# Substitutions in a minibinder against an archaeal nucleoside 2-deoxyribosyltransferase

The target was a nucleoside 2-deoxyribosyltransferase from a Candidatus Aenigmatarchaeota archaeon: MKVYISAPYTNKSVQQSNSIHGEIKDASYINFLDSIESAVKSLGFQTFLPHRDLHEWGKSNLSEEDVGRKSFEELNNSDLVIAYPEESVGVNIELGWASAFKKKVLILLKENQRTSIMHSGLTGVTDSKIIRFRDIMDLRTKLREELASIKQ

The starting design was a minibinder of 66 residues: NKKLEKKLKLTIQEIRDVAELLKKAIEYLIADGEPDEDELEDIEQYMSGIIELIKEAIELEKKIKQ

This is the structural model for those sequences.
């Protein structure tokens, strides 16, 4: 079972002079991504993380068109999408693809984040659920509980 | 008691997984050389999580031995 992890890239990266791919310098954001991926892998799921597998942490040579195509294909080939939108254009485009492909979706929102009607409304299009979290350990616990339920 | 033993095994594995996350967070922080508040908070959360998982494992062991 394969999970596509959709999380902000452009807004979290620092643009490099010779590349369309930026580097992620925010260690706390890297810890956040690591925690999500660790939780998913701990239940035996395979992961696709665009930050590593597509952008190669800023070292990728893929064109913008290749990034778009590969993201679309990898998401369509996944069984589940975990999305942390945080106002990201890219994540919300991927949520649009996920809903059109009828993927199961888990949307991760901080406890105090206002819920967009478009995020809560995904239940009208595909099997989706919002998971609210207070901190990195709370997220891991709730995510592992949900994934254990899905795996049954 | 098989159910409790399986849960204990999973709890111990969770301790290992969070310990690996703690290790990576520490490595990122040392590589930076100057901790910021968010990085230190991540470490603190992982440490607290490990302590709570250890307490859970101890309670499961007590129940298995009863």
């Amino acid at each position: 079972m394969k999970v596509y992890i959709s999380a902000p890239y452009t807004n979290k990266s620092v643009q490099q002079s010779n590349s369309i791919h930026g580097e992620i310098k925010d260690a706390s954001y890297i810890n956040f991504l690591d925690s999500i991926e660790s939780a998913v892998k701990s239940l035996g799921f395979q992961t696709f993380l665009p930050h590593r597998d597509l952008h190669e942490w800023g070292k990728s040579n893929l064109s913008e068109e290749d990034v778009g195509r590969k993201s679309f294909e990898e998401l369509n080939n996944s069984d589940l999408v975990i999305a942390y939108p945080e106002e990201s254009v890219g994540v919300n485009i991927e949520l649009g693809w996920a809903s059109a492909f009828k993927k199961k979706v888990l949307i991760l929102l901080k406890e105090n984040q206002r819920t967009s009607i478009m995020h809560s409304g995904l239940t009208g299009v595909t099997d989706s659920k919002i998971i609210r979290f207070r901190d990195i350990m709370d997220l891991r616990t709730k995510l592992r509980e949900e994934l254990a339920s899905i795996k049954q | 008691n098989k159910k409790l033993e399986k849960k204990l095994k999973l709890t111990i594995q969770e301790i290992r997984d969070v310990a690996e996350l703690l290790k990576k967070a520490i490595e990122y922080l040392i590589a930076d050389g100057e901790p910021d508040e968010d990085e230190l908070e991540d470490i603190e959360q992982y440490m607290s999580g490990i302590i709570e998982l250890i307490k859970e494992a101890i309670e499961l062991e007590k129940k298995i031995k009863q």

The site was mostly helical. One stretch of the target ran from Ala27 to Ser42 and presented Ser28, Ile30, Asn31, Asp34, Ser35 and Ser38. Another supplied Ile136, Met137, Arg140 and Arg144, with Asp135 in the adjoining loop. The binder lay against this surface with its first and second helices.

All the structures and binding effects described here were computed, and none was measured. Each step made one substitution in the template, meaning the best design up to that point, and was compared with it.

## Step 1: D42A

Asp42, in the binder's second helix, hydrogen-bonded to the target's Ser28 and Asn31 and rested against the latter. Replacing it with alanine was predicted to be neutral, and the template was unchanged.

Ala42 only grazed Asn31, but the binder's Tyr46 gained a hydrogen bond and close contact with that residue, which may have compensated.

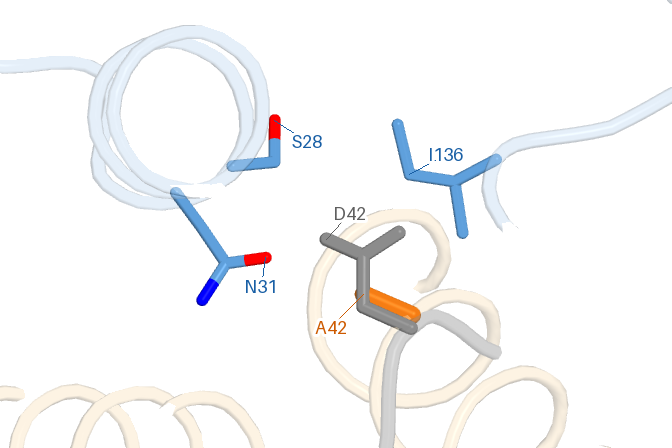
D42A beside the target's Ser28, Asn31 and Ile136, with the old side chain in gray, the new one in orange and target residues in blue. Here and below, any dashes link polar atoms that lie close in one sampled model; only those that persist from model to model count as bonds in the text.

## Step 2: E14D

In the first helix, Glu14 lay against the target's Arg140 and Arg144 and formed salt bridges with both. With aspartate there, the design was a better predicted binder and became the template.

Asp14 kept both salt bridges while nestling against Arg144 alone. Elsewhere, the backbone of binder residues Asp38 and Glu39 gained hydrogen bonds to the target's Ser28, and Tyr46 gained one to the target's Ser35. The shorter acid may have let the binder settle more favorably without giving up the charge pairing.

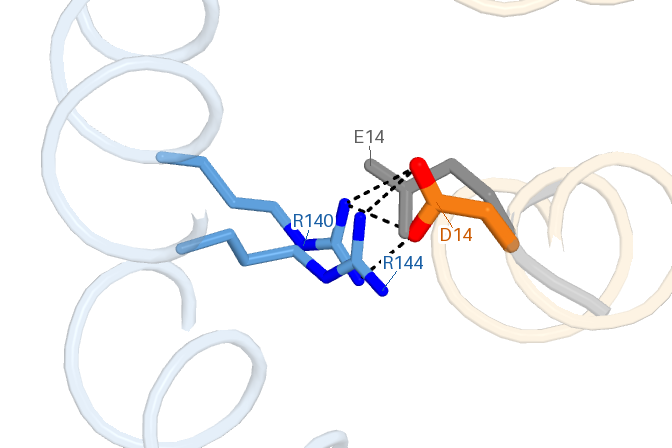
E14D with the target's Arg140 and Arg144.

## Step 3: I58A

Ile58, in the binder's second helix, had no lasting contact with the target. Computed binding stayed about level when it became alanine, and the substitution was not kept. Ala58 was also out of contact, which probably explains the indifference.

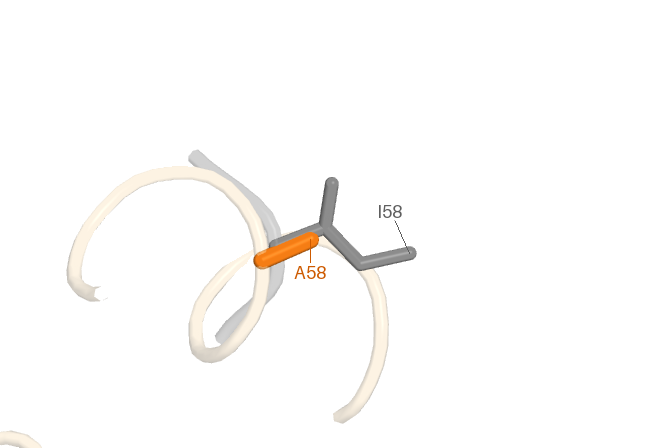
I58A, with no target residue close enough to be drawn.

## Step 4: L21P

The binder's Leu21, in the first helix, sat against the target's Asp34, Ser35 and Ser38. Proline in its place was predicted to be strongly deleterious and was discarded.

The complex could not be modelled with confidence, so there were no reliable new contacts to read. Proline lacks the backbone NH needed for helical hydrogen bonding, and it may have distorted the helix as well as removing leucine's surface.

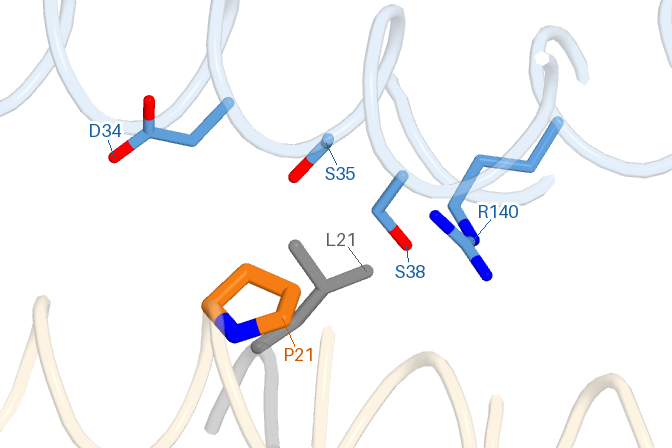
L21P with the target's Asp34, Ser35, Ser38 and Arg140.

## Step 5: A25Y

One helical turn further along, the binder's Ala25 just brushed the target's Asn31. Tyrosine here sent computed binding sharply down, so alanine stayed.

The ring reached the target's Ala27, Ser28 and Asn31, but neighboring interactions suffered. The binder's Tyr28 lost its hydrogen bond to Asp34, Asp38 its backbone bond to Ser28, and Glu39 its contact with Ala27. The bulky side chain probably acted as a wedge in a tight space.

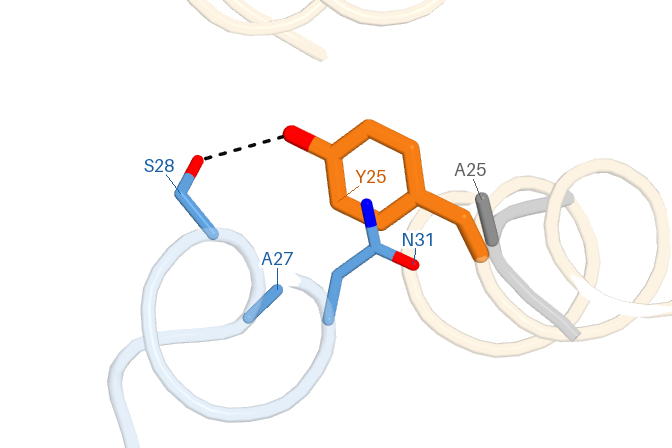
A25Y with the target's Ala27, Ser28 and Asn31.

## Step 6: D38E

Asp38, in the binder's second helix, hydrogen-bonded through its backbone to the target's Ser28. Lengthening it to glutamate was predicted to be neutral and was not carried forward. Glu38 leaned against Ser28 instead, apparently an even exchange.

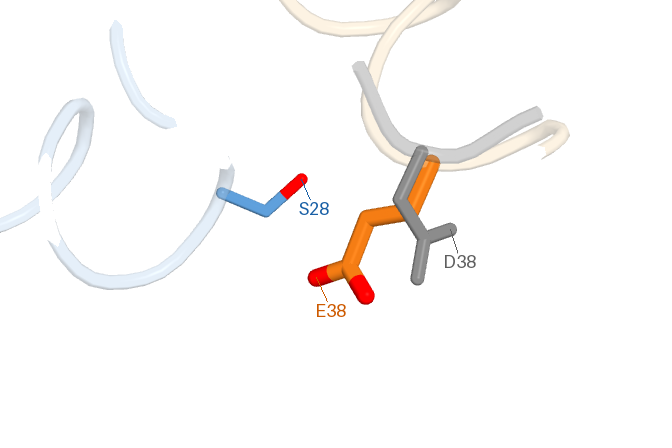
D38E with the target's Ser28.

## Step 7: D42E

In the current template, the binder's Asp42 hydrogen-bonded to the target's Ser28 and Asn31 and fitted against Asn31 and Ile136. The glutamate variant was a much poorer predicted binder and was dropped.

Glu42 retained the hydrogen bonds but now lay against Ser28. As with A25Y, the binder's Tyr28, Asp38 and Glu39 lost interactions with the target. Since alanine had been tolerated here, the likely problem was the extra length, which may have pushed the surfaces out of register.

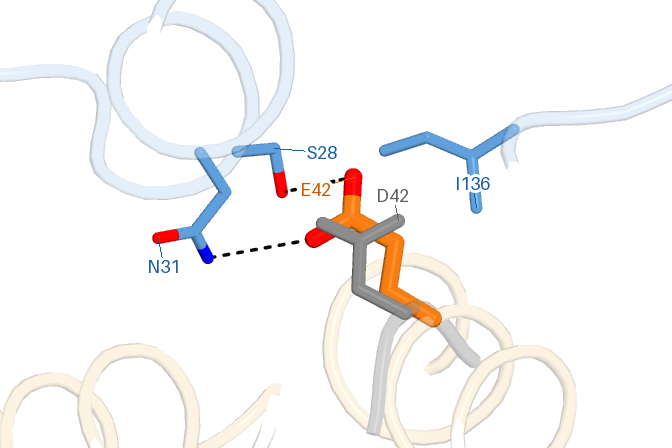
D42E with the target's Ser28, Asn31 and Ile136.

## Step 8: L21H

Histidine was next to replace the binder's Leu21 against the target's Asp34, Ser35 and Ser38. Computed binding fell steeply, and the template kept leucine.

His21 hydrogen-bonded to the target's Asn31, Ser35 and Ser38, and the binder's Lys24 gained a salt bridge to Asp34. However, the binder's Val18 lost contact with Arg140, and Tyr28 let go of Ile30 and Asp34. The new polar bonds seemingly could not repay the disturbed fit, perhaps because burying polar groups also costs them their bonds to water.

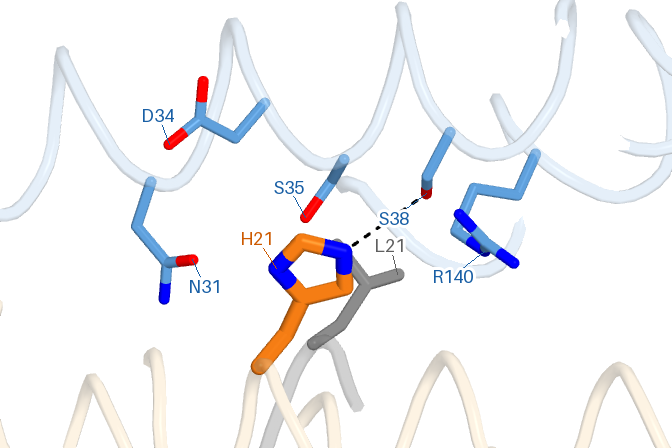
L21H with the target's Asn31, Asp34, Ser35, Ser38 and Arg140.

## Step 9: A25H

The binder's Ala25, in light contact with the target's Asn31, was changed to histidine. This was predicted to be highly deleterious and was not adopted.

His25 pressed against the target's Ala27 and Asn31. Although the binder's Lys24 gained a salt bridge to Asp34, the backbone bonds from Asp38 and Glu39 to Ser28 disappeared, and Glu39 came close to the target's like-charged Asp26. A ring again seemed too large for this position.

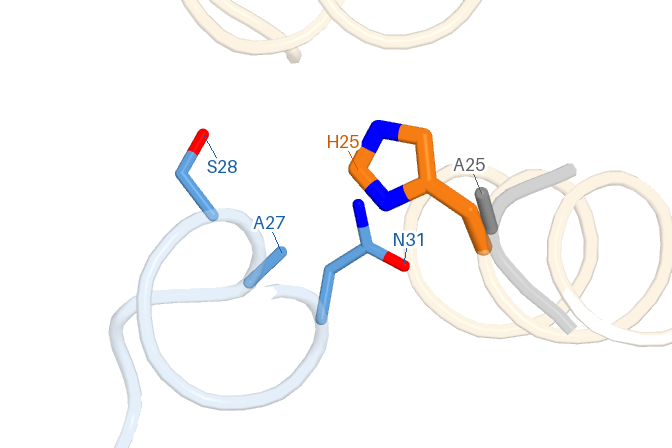
A25H with the target's Ala27, Ser28 and Asn31.

## Step 10: Y28R

Tyr28, in the binder's first helix, rested on the target's Ile30 and hydrogen-bonded to Asp34. Computed binding went up with arginine, and this design, carrying both E14D and Y28R, became the template.

Arg28 lay along the target's Ala27 and Ile30, hydrogen-bonded to Asn31 and formed a salt bridge with Asp34. Arginine plausibly suited this mixed patch because its long stem could cover nonpolar surface while its charged tip met the acid. The gain came despite the loss of the backbone bonds from the binder's Asp38 and Glu39 to Ser28.

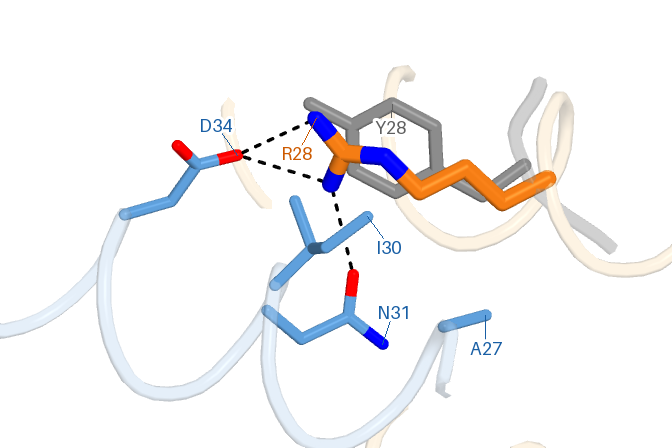
Y28R with the target's Ala27, Ile30, Asn31 and Asp34.

## Step 11: L21F

Phenylalanine put a larger nonpolar group where the binder's Leu21 met the target's Asp34, Ser35 and Ser38. The result was a far poorer predicted binder, and it was set aside.

Phe21 touched the same residues, but the binder's second helix lost contacts: Asp42 with Asn31, Gln45 with Ile136, and Tyr46 its hydrogen bond to Ser35. The ring may have propped that helix away, suggesting that hydrophobicity alone was insufficient.

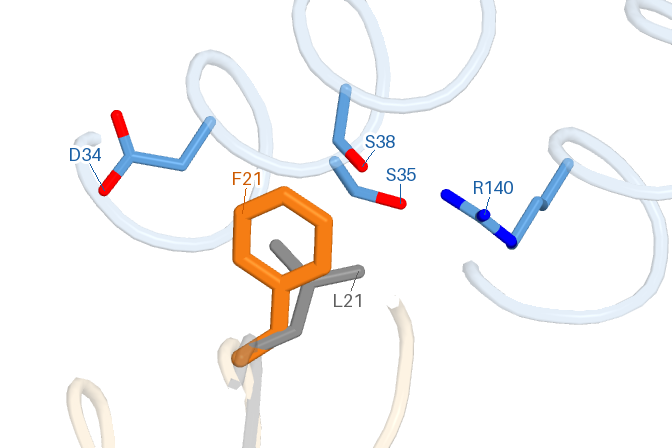
L21F with the target's Asp34, Ser35, Ser38 and Arg140.

## Step 12: L21V

Valine offered a smaller nonpolar alternative to the binder's Leu21 against the same Asp34, Ser35 and Ser38 patch. Computed binding went down by a wide margin, and leucine remained.

Val21 scarcely reached those target residues, and the binder's Asp42 no longer fitted against Asn31. Valine was probably too short, and it also favors helices less than leucine does. Together with the ring variants, this pointed to a need for leucine's particular size and shape.

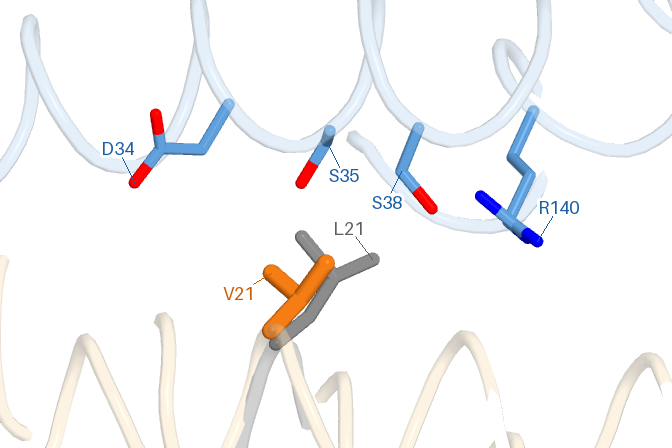
L21V with the target's Asp34, Ser35, Ser38 and Arg140.

## Step 13: D38N

By now the binder's Asp38 made only glancing contact with the target's Ser28. Asparagine, similar in shape but uncharged, left computed binding essentially unchanged and was not retained. Asn38 was just as marginal a contact, suggesting that the charge mattered little.

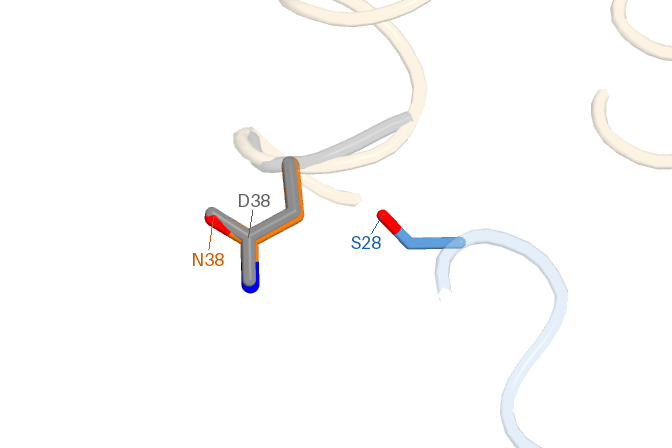
D38N with the target's Ser28.

## Step 14: E41N

Glu41 lay in the binder's second helix without engaging the target consistently. The asparagine variant was neither a better nor a poorer predicted binder, so the template stood. Asn41 found no partner on the target either.

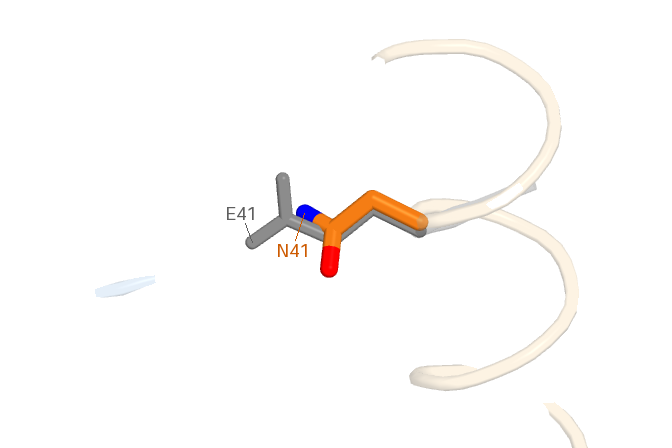
E41N, with no target residue near enough to show.

## Step 15: E52S

Further along that helix, Glu52 also lacked a stable target contact. Serine was predicted to be neutral and was not taken up. It too stayed clear of the target, so the lost charge presumably had little bearing on the interface.

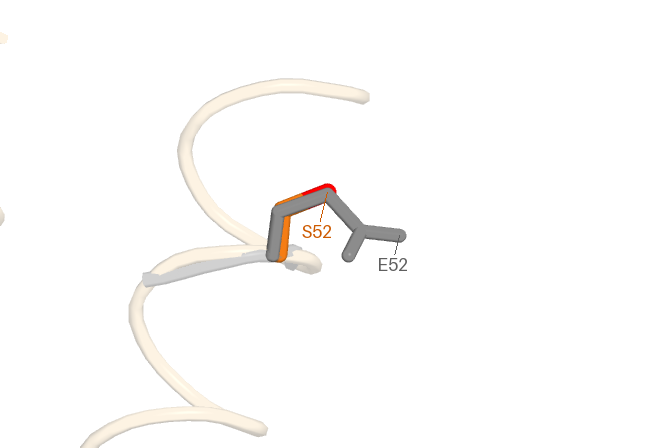
E52S, with no target residue within drawing range.

## Step 16: L21P

Proline was tried again at the binder's Leu21, which still contacted the target's Asp34, Ser35 and Ser38, this time in the template containing Arg28. Computed binding dropped heavily, and the variant was rejected.

Here the model could be interpreted. Pro21 contacted only Ser38, and the binder's Tyr46 lost its hydrogen bonds to Ser35 and the Asn31 backbone. The binder's Asp17 newly touched the target's Ser42. This was consistent with an underfilled patch and a shifted or strained helix.

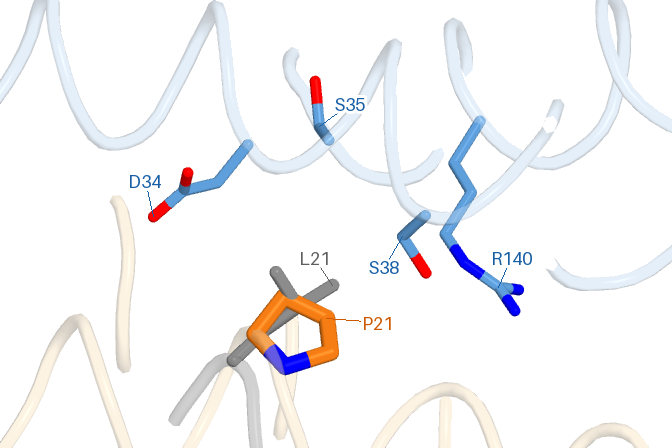
L21P in the Arg28 template, with the target's Asp34, Ser35, Ser38 and Arg140.

## Step 17: A25L

Leucine replaced the binder's Ala25, which still only skimmed the target's Asn31. The design was a poorer predicted binder, though by less than with tyrosine or histidine, and alanine was kept.

Leu25 sat firmly against Asn31 and rearranged the binder's other contacts with it. Arg28 lost its hydrogen bond, Asp42 its close fit, and Tyr46 exchanged its bond to the Asn31 backbone for other contacts with that residue. Even without a ring, added bulk appeared to crowd this region.

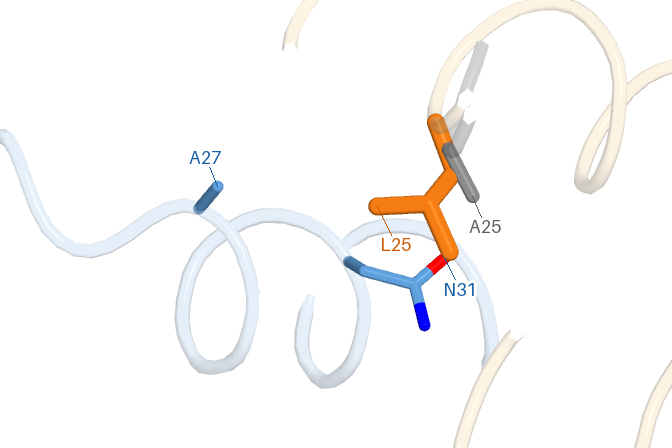
A25L with the target's Ala27 and Asn31.

## Step 18: E39Q

Glu39, in the binder's second helix, rested against the target's Ala27. Glutamine was predicted to be neutral, leaving the template as it was. Gln39 made the same contact, which probably depended on shape more than charge.

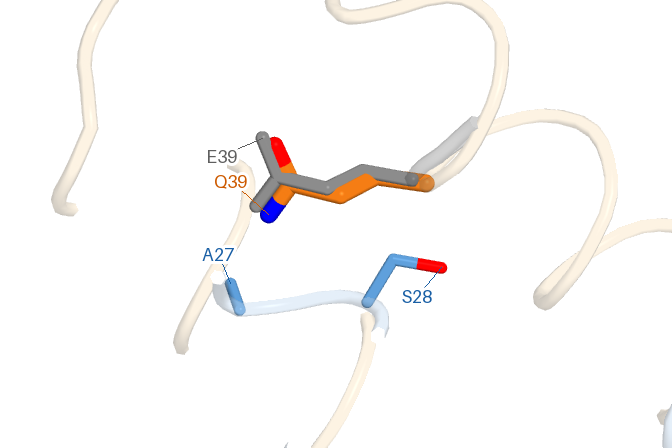
E39Q with the target's Ala27 and Ser28.

## The final design

The best design combined E14D and Y28R. It was a better predicted binder than the start, and its interface was modelled with confidence.

Its sequence was: NKKLEKKLKLTIQDIRDVAELLKKAIERLIADGEPDEDELEDIEQYMSGIIELIKEAIELEKKIKQ

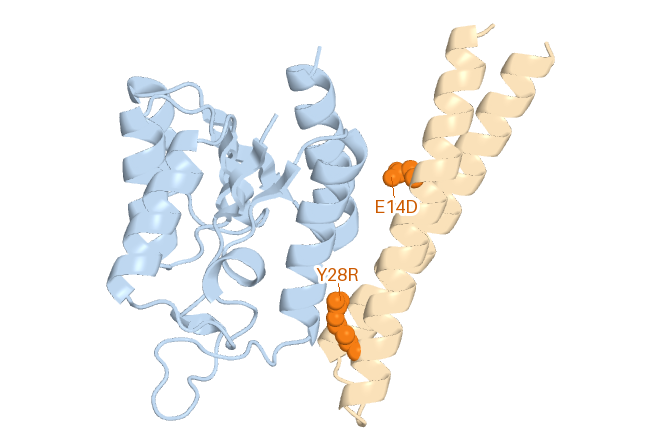
The final complex, with the target in pale blue, the binder in pale orange and the side chains that differ from the start as orange spheres.

## What this target wants from a binder

Along the binder's first helix, the predictions favored complementary charges on either side of a closely fitted center. Position 14 did better with aspartate than glutamate opposite the target's Arg140 and Arg144. Position 28 did better with arginine than tyrosine, covering the target's Ala27 and Ile30 while pairing with Asp34. Between them, leucine at 21 suited the target's Asp34, Ser35 and Ser38, and alanine at 25 left room around Asn31.

On the second helix, position 42 accepted aspartate or alanine near the target's Ser28 and Asn31. The binder's Gln45 contacted the target's Asp135 and Ile136, while Tyr46 combined hydrogen bonds to Asn31 and Ser35 with nonpolar contact to Ile136 and Met137. These two residues and Val18, which lay against the target's Met137 and Arg140, were never varied, so their preferences remained untested. The substitutions tried at binder positions 38, 39, 41, 52 and 58 made little predicted difference.

The predictions argued against proline, valine or a ring at position 21, added bulk at 25, and the longer acid at 42. New contacts at a substituted residue were a poor guide when they displaced those of its neighbors. The favored designs matched the target's charges while preserving the fit of both helices.